An arginine stands out at this site: a long, positively charged side chain on a strand, near a largely hydrophobic patch and a glutamate-rich loop. It belongs to the target, a dinitrogenase iron-molybdenum cofactor biosynthesis domain-containing protein from Archaeoglobales, and the binder is a nanobody. All structures and binding outcomes here come from a prediction model, not from experiments.

Target: MRIAATTLKGGIDDIVTPQFGRTATFTIVDYDGGVKNVEVVENRAASQSSGAGIAAAQMLVDKKVEVLLTGHVGPKAMNVLRAAGIRAFVAEGLRVRDAVEKLLKGELEEITAPSSGMGKGMGRGMGGGRGRGMGGGMGGGRWR

Starting nanobody: EVQLVESGGGLVQAGGSLRLSCVASGIIIERNNVAWYRQPPGNERDWVATILGGHPNYADSVKGRFTVSRDNAKNTLYLQMNSLEPEDTATYYCWDQRNKIWGQGTLVTVSS

Predicted starting complex, target first:
């Protein structure tokens, strides 16, 4: 399974950033019974005056990403991701390593509708009252 | 109304096998994140296995012994448990993350 996370410097120990289209990097994780590969890709779309979300979404499609870990996705980007069958999950503030673990446990909230988290004010927080998947009592399995 | 109903638990000797079923109503298992968890006596619930995007994933403690599968036509999640050990003794649950719903659970007891 190919998983992309929005990151700053990138890497499996970096933090998932809240904004999809203007993230600095994507950390792409190949997962098959464990982490098999980690690739950090610069998001060239981040500096575009417009259409950054659509361009970033198309890049994930071209990279054959199946799952996106981020905070917020704009409506146009969401349309591209949905059309390509890319499922998106709320993971902002988690280390990429921890977000992948929670994803596989079904502990992350799926992003099924676009949001307007453009970095203004309080965005969606990790571990808010949104779901049991953020609670400590649900987990027991571990990765590798 | 969303319901998850587990079945197939029972008493089995170590080295034996069981197949658990989780039948869903009110949701589409393929579209939801439905996972297997287990709760050993006196312990917290532990993640066991999930199918996400057609990819099965397992806790390290069950890799190679358990197989998770899905029948979309029957809206059913399965857990094939082989080479059972006493430490696999637990109540096994389905969990639907989207609706925050647990099934009632099915008890598996593995005797030595």
């Amino acid at each position: 399974m190919r998983i992309a996370a929005t990151t700053l410097k990138g890497g499996i120990d970096d933090i998932v950033t809240p904004q999809f289209g203007r993230t600095a990097t994507f950390t792409i994780v190949d997962y098959d019974g464990g982490v098999k590969n980690v690739e950090v890709v610069e998001n060239r779309a981040a500096s575009q005056s417009s259409g950054a979300g659509i361009a970033a979404a198309q890049m994930l499609v071209d990279k054959k990403v199946e799952v996106l870990l981020t905070g917020h996705v704009g409506p146009k980007a969401m349309n591209v991701l949905r059309a390509a069958g890319i499922r998106a999950f709320v993971a902002e503030g988690l280390r990429v390593r921890d977000a992948v673990e929670k994803l596989l446990k079904g502990e992350l909230e799926e992003i099924t509708a676009p949001s307007s988290g453009m970095g203004k004010g309080m965005g969606r927080g990790m571990g808010g009252g949104r779901g049991r998947g953020m609670g400590g009592g649900m987990g027991g399995g571990r990765w590798r | 109304e969303v319901q998850l109903v587990e079945s197939g638990g029972g008493l089995v000797q170590a080295g034996g096998s069981l197949r658990l079923s989780c039948v869903a109503s009110g949701i589409i298992i393929e579209r939801n994140n439905v996972a297997w968890y287990r709760q050993p006596p006196g312990n917290e619930r532990d993640w066991v296995a999930t199918i996400l995007g057609g990819h099965p994933n397992y806790a390290d403690s069950v890799k190679g012994r358990f197989t998770v599968s899905r029948d979309n036509a029957k809206n059913t999640l399965y857990l094939q448990m082989n080479s059972l050990e006493p430490e696999d003794t637990a109540t096994y649950y389905c969990w639907d993350q989207r609706n925050k719903i647990w099934g009632q659970g099915t008890l598996v007891t593995v005797s030595s």

Numbering is sequential along each chain, not by an antibody scheme. Residues are the nanobody's unless marked as the target's, and each round starts from, and is compared with, the best design so far.

Round 1 tries N33H in CDR1 and L52I in CDR2. N33 grazes target R87, F89 and G106, while L52 packs against target M1 and L103. Expected affinity is about unchanged, so neither swap is kept. In a shifted pose, H33 rests on target F89, L103 and G106, and I52 adds target L104, but the extra packing brings no apparent benefit.

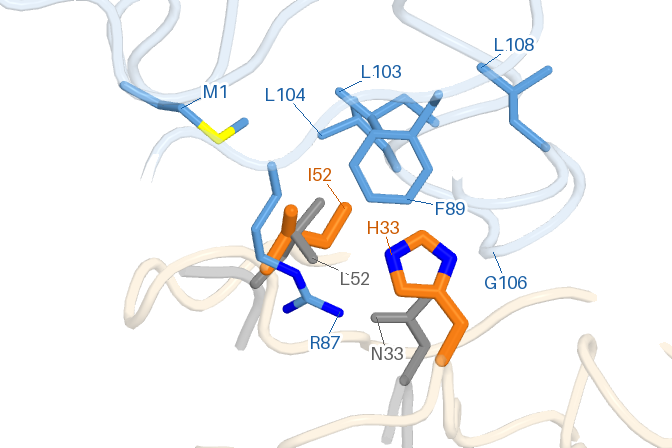
N33H and L52I near target M1, F89, L103 and L104, with old side chains gray, new ones orange and target residues blue. Here and below, any dashes link polar atoms that lie close in one sampled model; a bond that most other predictions lack is treated as absent in the text.

Round 2 pairs H55F with Y58A in CDR2. H55 lies against target M1 and hydrogen-bonds to target E66; Y58 has no stable contact. The pair is expected to reduce affinity sharply, and the model cannot place the binder reliably. Phenylalanine cannot make that hydrogen bond, though losing Y58 could also unsettle the nanobody itself.

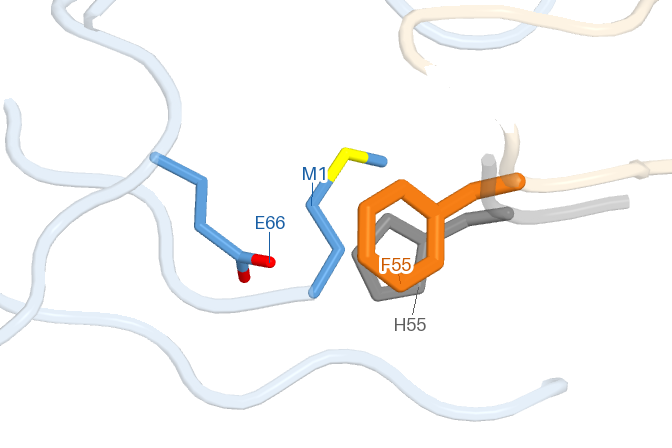
H55F beside target M1 and E66.

In round 3, H55L replaces the same histidine, and N57S shortens a CDR2 residue resting on target L104. A large drop in affinity is expected, again without a trustworthy complex. Leucine also offers target E66 no polar partner, and serine may cover less of target L104.

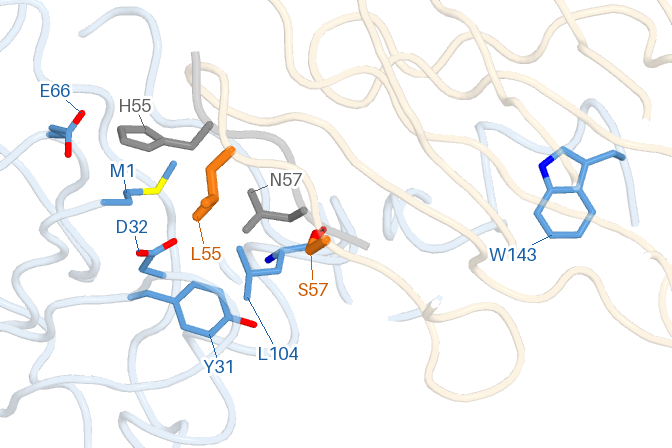
H55L and N57S with target M1, E66 and L104.

Round 4 combines N57F, at that contact with target L104, and Q97E in CDR3, where glutamine lies along the target loop from G106 to E109. This is expected to enhance affinity and becomes the best design so far. F57 spans target M1, Y31 and L104, while E97 hydrogen-bonds to the backbone of target E109. An aromatic ring suits that greasy patch and a carboxylate suits a backbone NH, so either swap could be responsible.

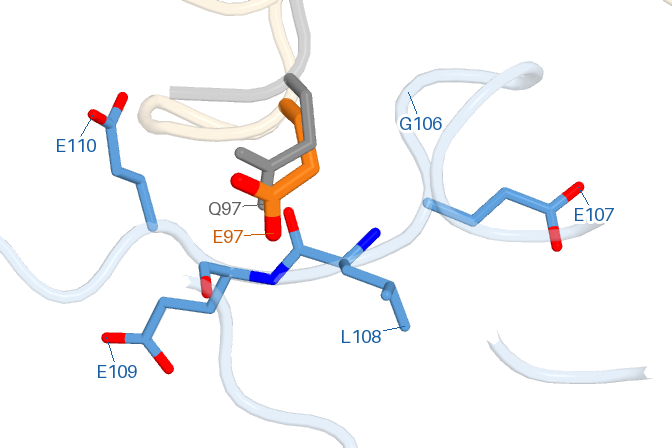
Q97E along target G106 to E110.

Round 5 brings E30R and N33S in CDR1, plus E97D. E30 and N33 only brush the target around R87, whereas E97 holds the loop at target G106, L108 and E109. Together they are expected to reduce affinity greatly. The pose moves, R30 finds no steady partner and S33 remains marginal. D97 keeps only target G106, and framework W47 loses its hydrogen bond to target L104. Aspartate may be too short to reach the loop's backbone.

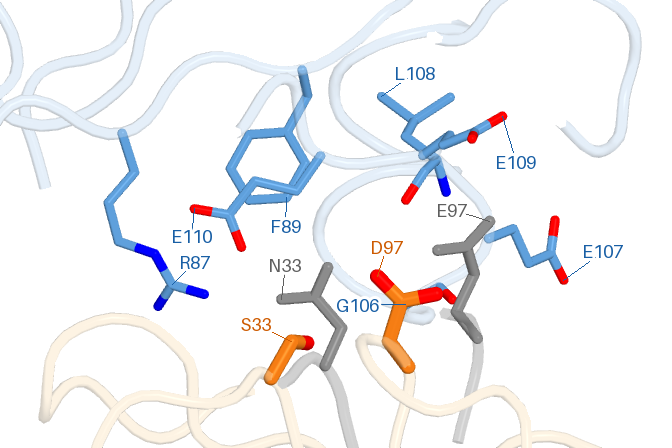
E97D and N33S near target R87, F89 and the G106 to E110 loop.

Round 6 puts N33H at the light contact with target F89 and L52Y at the contact with target M1 and L103. Expected affinity falls steeply, and no convincing pose emerges. Since H33 was tolerated in round 1, the likelier problem is tyrosine's bulk at 52.

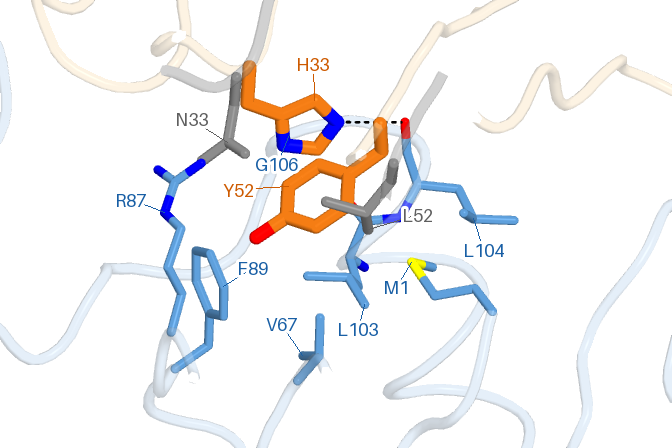
L52Y and N33H among target M1, F89 and L103.

Round 7 tests R31N (CDR1), N33I and K100R (CDR3). R31 hydrogen-bonds through its backbone to target R87, N33 skims target F89, and K100 has no regular partner. The set is expected to leave affinity much the same and is dropped. N31 keeps the backbone bond, which needs no particular side chain. I33 packs on target F89, R100 just reaches target G106 and E107, and E97 bonds to the backbone of target E110, perhaps offset by the nearby like charge.

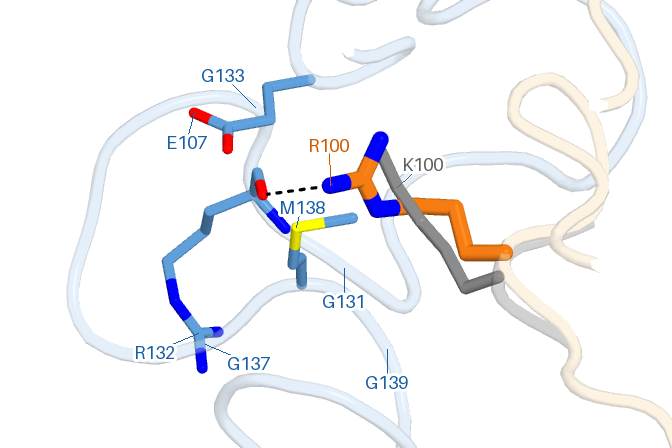
K100R with target E107 and G131, the old binder overlaid on the new pose.

Round 8 revisits those CDR1 contacts with target R87 and F89, using R31D and N33V. The pair is expected to enhance affinity, and both swaps carry forward. D31 retains the backbone bond to target R87, N32 adds its own, and V33 settles on target F89. Trading a positive charge for a negative one near an arginine plausibly helps, as might valine's compact hydrophobic shape, but their effects cannot be separated.

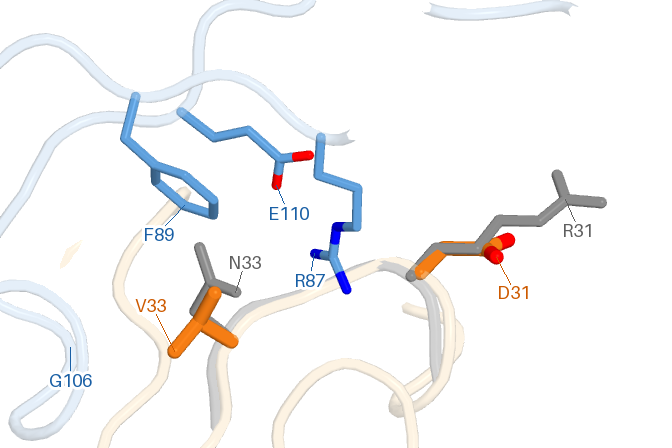
N33V and R31D by target R87 and F89, the old binder overlaid on the new pose.

Round 9 makes L52V and F57M, where the old residues together cover target M1, Y31, L103 and L104. Affinity is expected to be far lower, and the binder's placement is uncertain. A shorter side chain at 52 and a flexible one at 57 may fill this patch poorly.

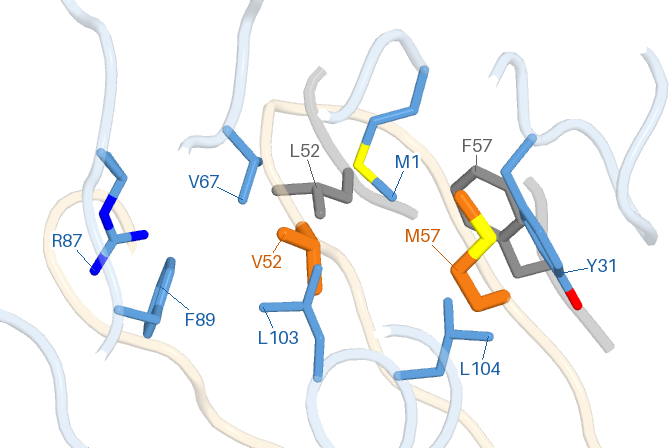
L52V and F57M facing target M1, Y31, L103 and L104.

In round 10, N32Y changes a CDR1 residue whose backbone bonds to target R87, and R98K changes a CDR3 residue near that arginine that forms a salt bridge with target E110. The variant is expected to reduce affinity substantially. Both interactions vanish: Y32 only grazes target R87, and K98 only grazes target T112. Positive charge alone seems insufficient here, perhaps because lysine lacks arginine's reach.

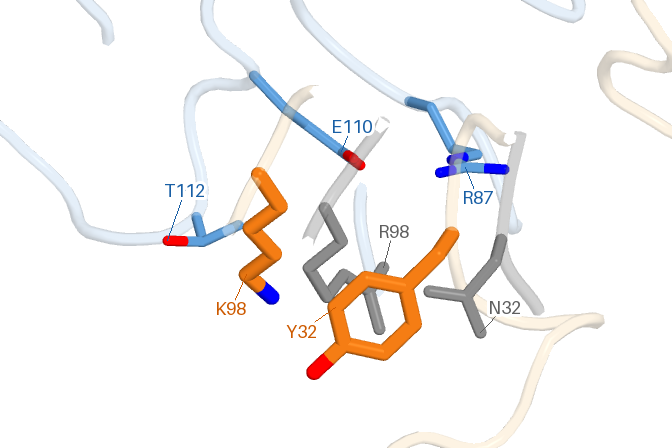
R98K and N32Y near target R87, E110 and T112.

Round 11 joins L52I, against target M1 and L103, with R98D, at the salt bridge. A major loss of affinity is expected, with no dependable pose. I52 was tolerated earlier, so suspicion falls on placing an acid opposite target E110.

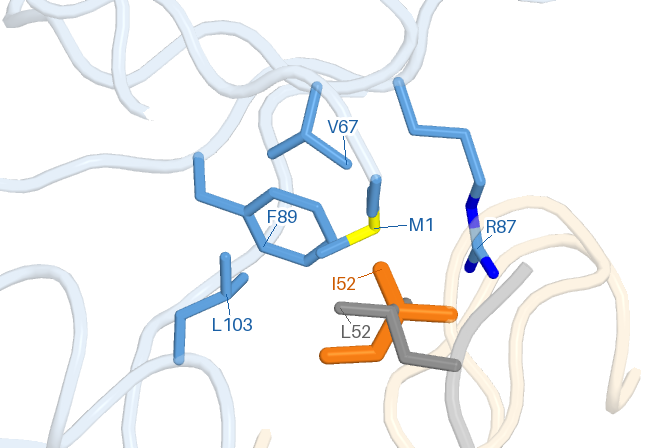
L52I with target M1, F89 and L103.

Round 12 applies V33L at the contact with target F89 and L52R at the contact with target M1 and L103. These are expected to reduce affinity severely, and the model settles on no clear complex. Burying a charge among hydrophobic residues is probably costly, and the larger L33 may contribute.

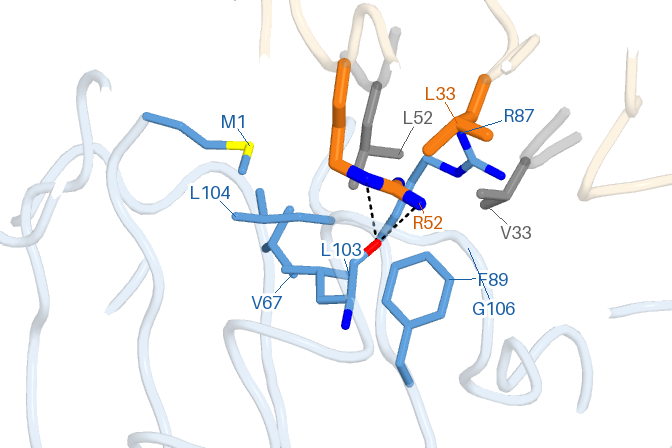
L52R and V33L around target M1, F89 and L103.

Round 13 tries N32L, L52H and K100W. The old residues respectively bond to target R87, pack on target M1 and L103, and brush target G131. Expected affinity plunges, and the pose is unreliable. A polar ring at 52 may suit the patch badly, but the cause cannot be pinned down.

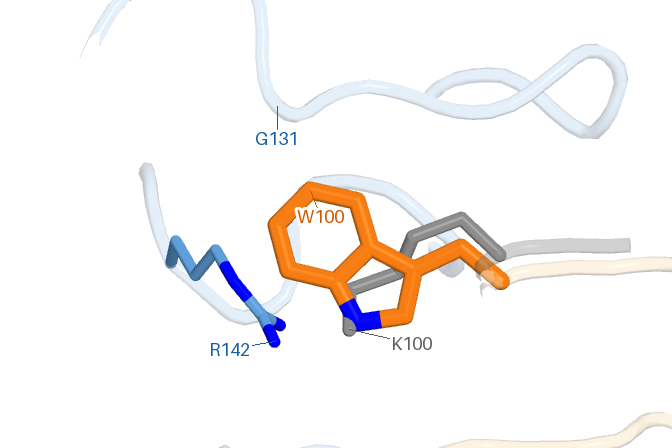
K100W near target G131 and R142, the variant overlaid on the earlier pose.

Round 14 uses T50V and H55L in CDR2, where T50 hydrogen-bonds to the backbone of target L104 and H55 to target E66. The expected result is much weaker binding, without a credible pose. Valine mimics threonine's shape but lacks its hydroxyl, so both polar anchors are presumably lost.

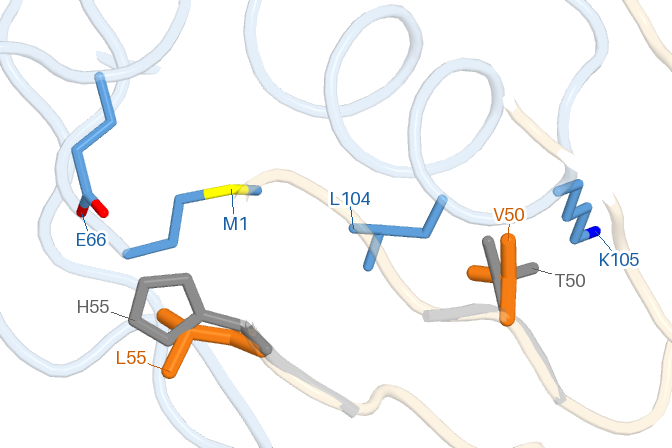
H55L and T50V with target M1, E66 and L104, the variant overlaid on the earlier pose.

Round 15 combines E30G, P56T (CDR2) and K100R. E30 and K100 lightly touch target R87 and G131 respectively, and P56 has no lasting contact. The trio is expected to enhance affinity and becomes the best design so far. As the pose shifts, R100 packs on target R124 and bonds to its backbone despite their like charges. L52 trades target M1 for F89, E97 bonds to the backbone of target E110, and N32 and W47 lose their hydrogen bonds. R100 gave no gain in round 7, so G30 and T56, though neither steadily touches the target, may help by reshaping their loops.

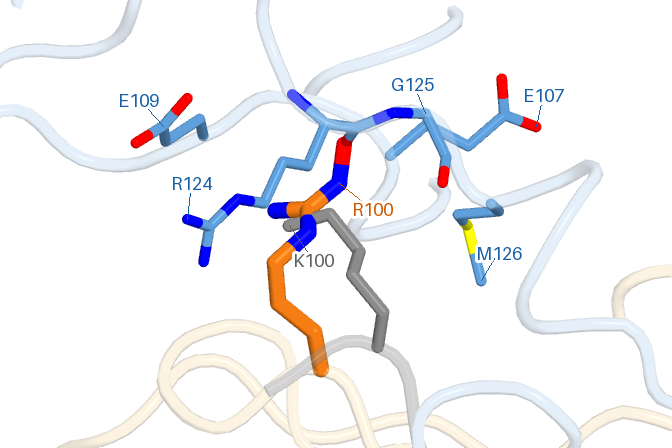
K100R by target R124, G125 and M126, the old binder overlaid on the new pose.

Round 16 alters CDR1 with D31P, V33L and A35G. D31 bonds to target R87, V33 sits on target F89, and A35 grazes target K105. This is expected to reduce affinity heavily. P31 and L33 preserve their contacts, but the binder moves: L52 leaves target F89 for M1, E97 leaves target L108, and W95 loses its hydrogen bond to target G106. Altered loop geometry could be the cause.

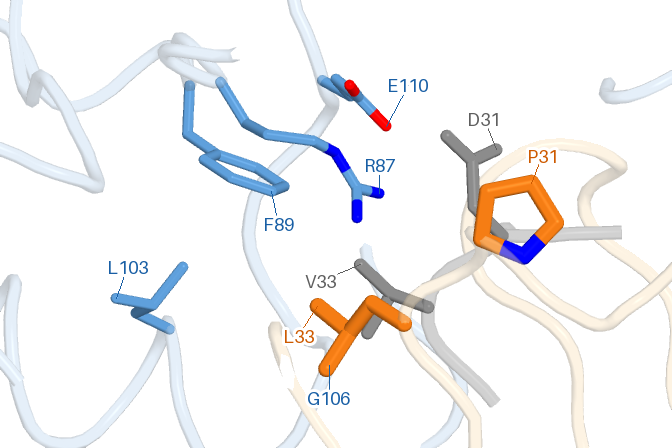
V33L and D31P near target R87 and F89.

Round 17 tests N32E, E97P and R98L. N32 now only skims target R87, E97 grips target L108 to E110, and R98 pairs with target E110. Affinity is expected to drop a long way. The pose shifts, E32 stays peripheral, P97 keeps only target G106, and L98 merely brushes target E110 and T112. Losing both the hydrogen bond and the salt bridge to this loop is the likely reason.

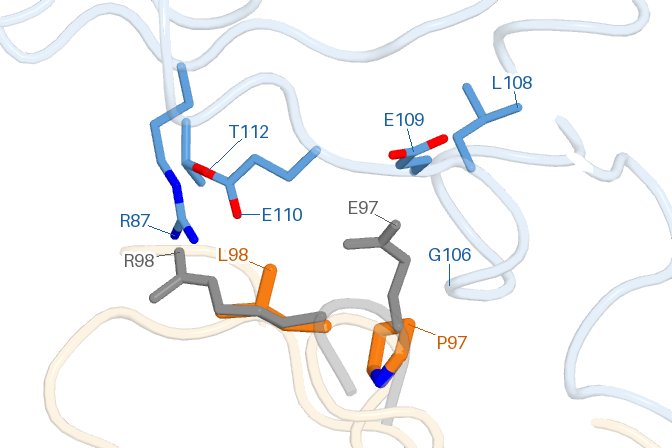
E97P and R98L along target G106, L108, E110 and T112.

The overall best is the round 15 design, carrying E30G, R31D, N33V, P56T, N57F, Q97E and K100R. It has a confidently modelled interface and is expected to bind far more tightly than the starting nanobody.

Final nanobody: EVQLVESGGGLVQAGGSLRLSCVASGIIIGDNVVAWYRQPPGNERDWVATILGGHTFYADSVKGRFTVSRDNAKNTLYLQMNSLEPEDTATYYCWDERNRIWGQGTLVTVSS

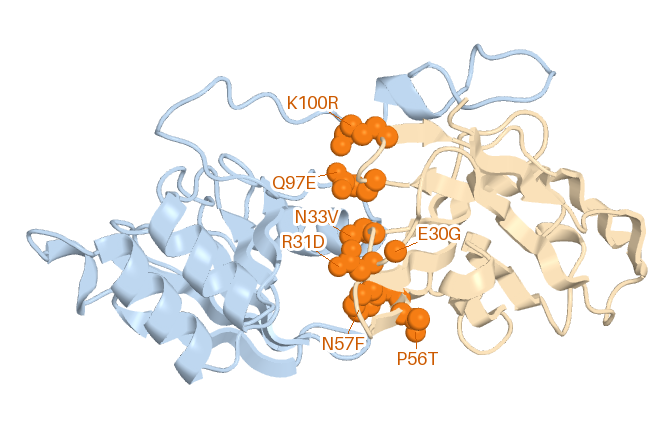
The final complex, with the target pale blue, the binder pale orange and side chains that differ from the start as orange spheres.

For this target, the predictions favor hydrophobic cover for its M1, Y31, F89, L103 and L104: a compact valine at nanobody position 33, leucine at 52 and an aromatic ring at 57, alongside framework W47. Around that core they favor polar anchors, with H55 for target E66 and Y37, T50 and W95 for the backbone of target L104 to G106. The target's acidic loop suits a long hydrogen-bond acceptor at 97 and arginine at 98. Position 31 binds target R87 through its backbone and accommodates an acid, while R100 and W102 meet the target's tail around R124 and M126.

They disfavor aromatic, charged or undersized residues at 52, nonpolar ones at 50 and 55, aspartate or proline at 97, and replacing R98. Because swaps always came in groups, each single-position preference remains an inference.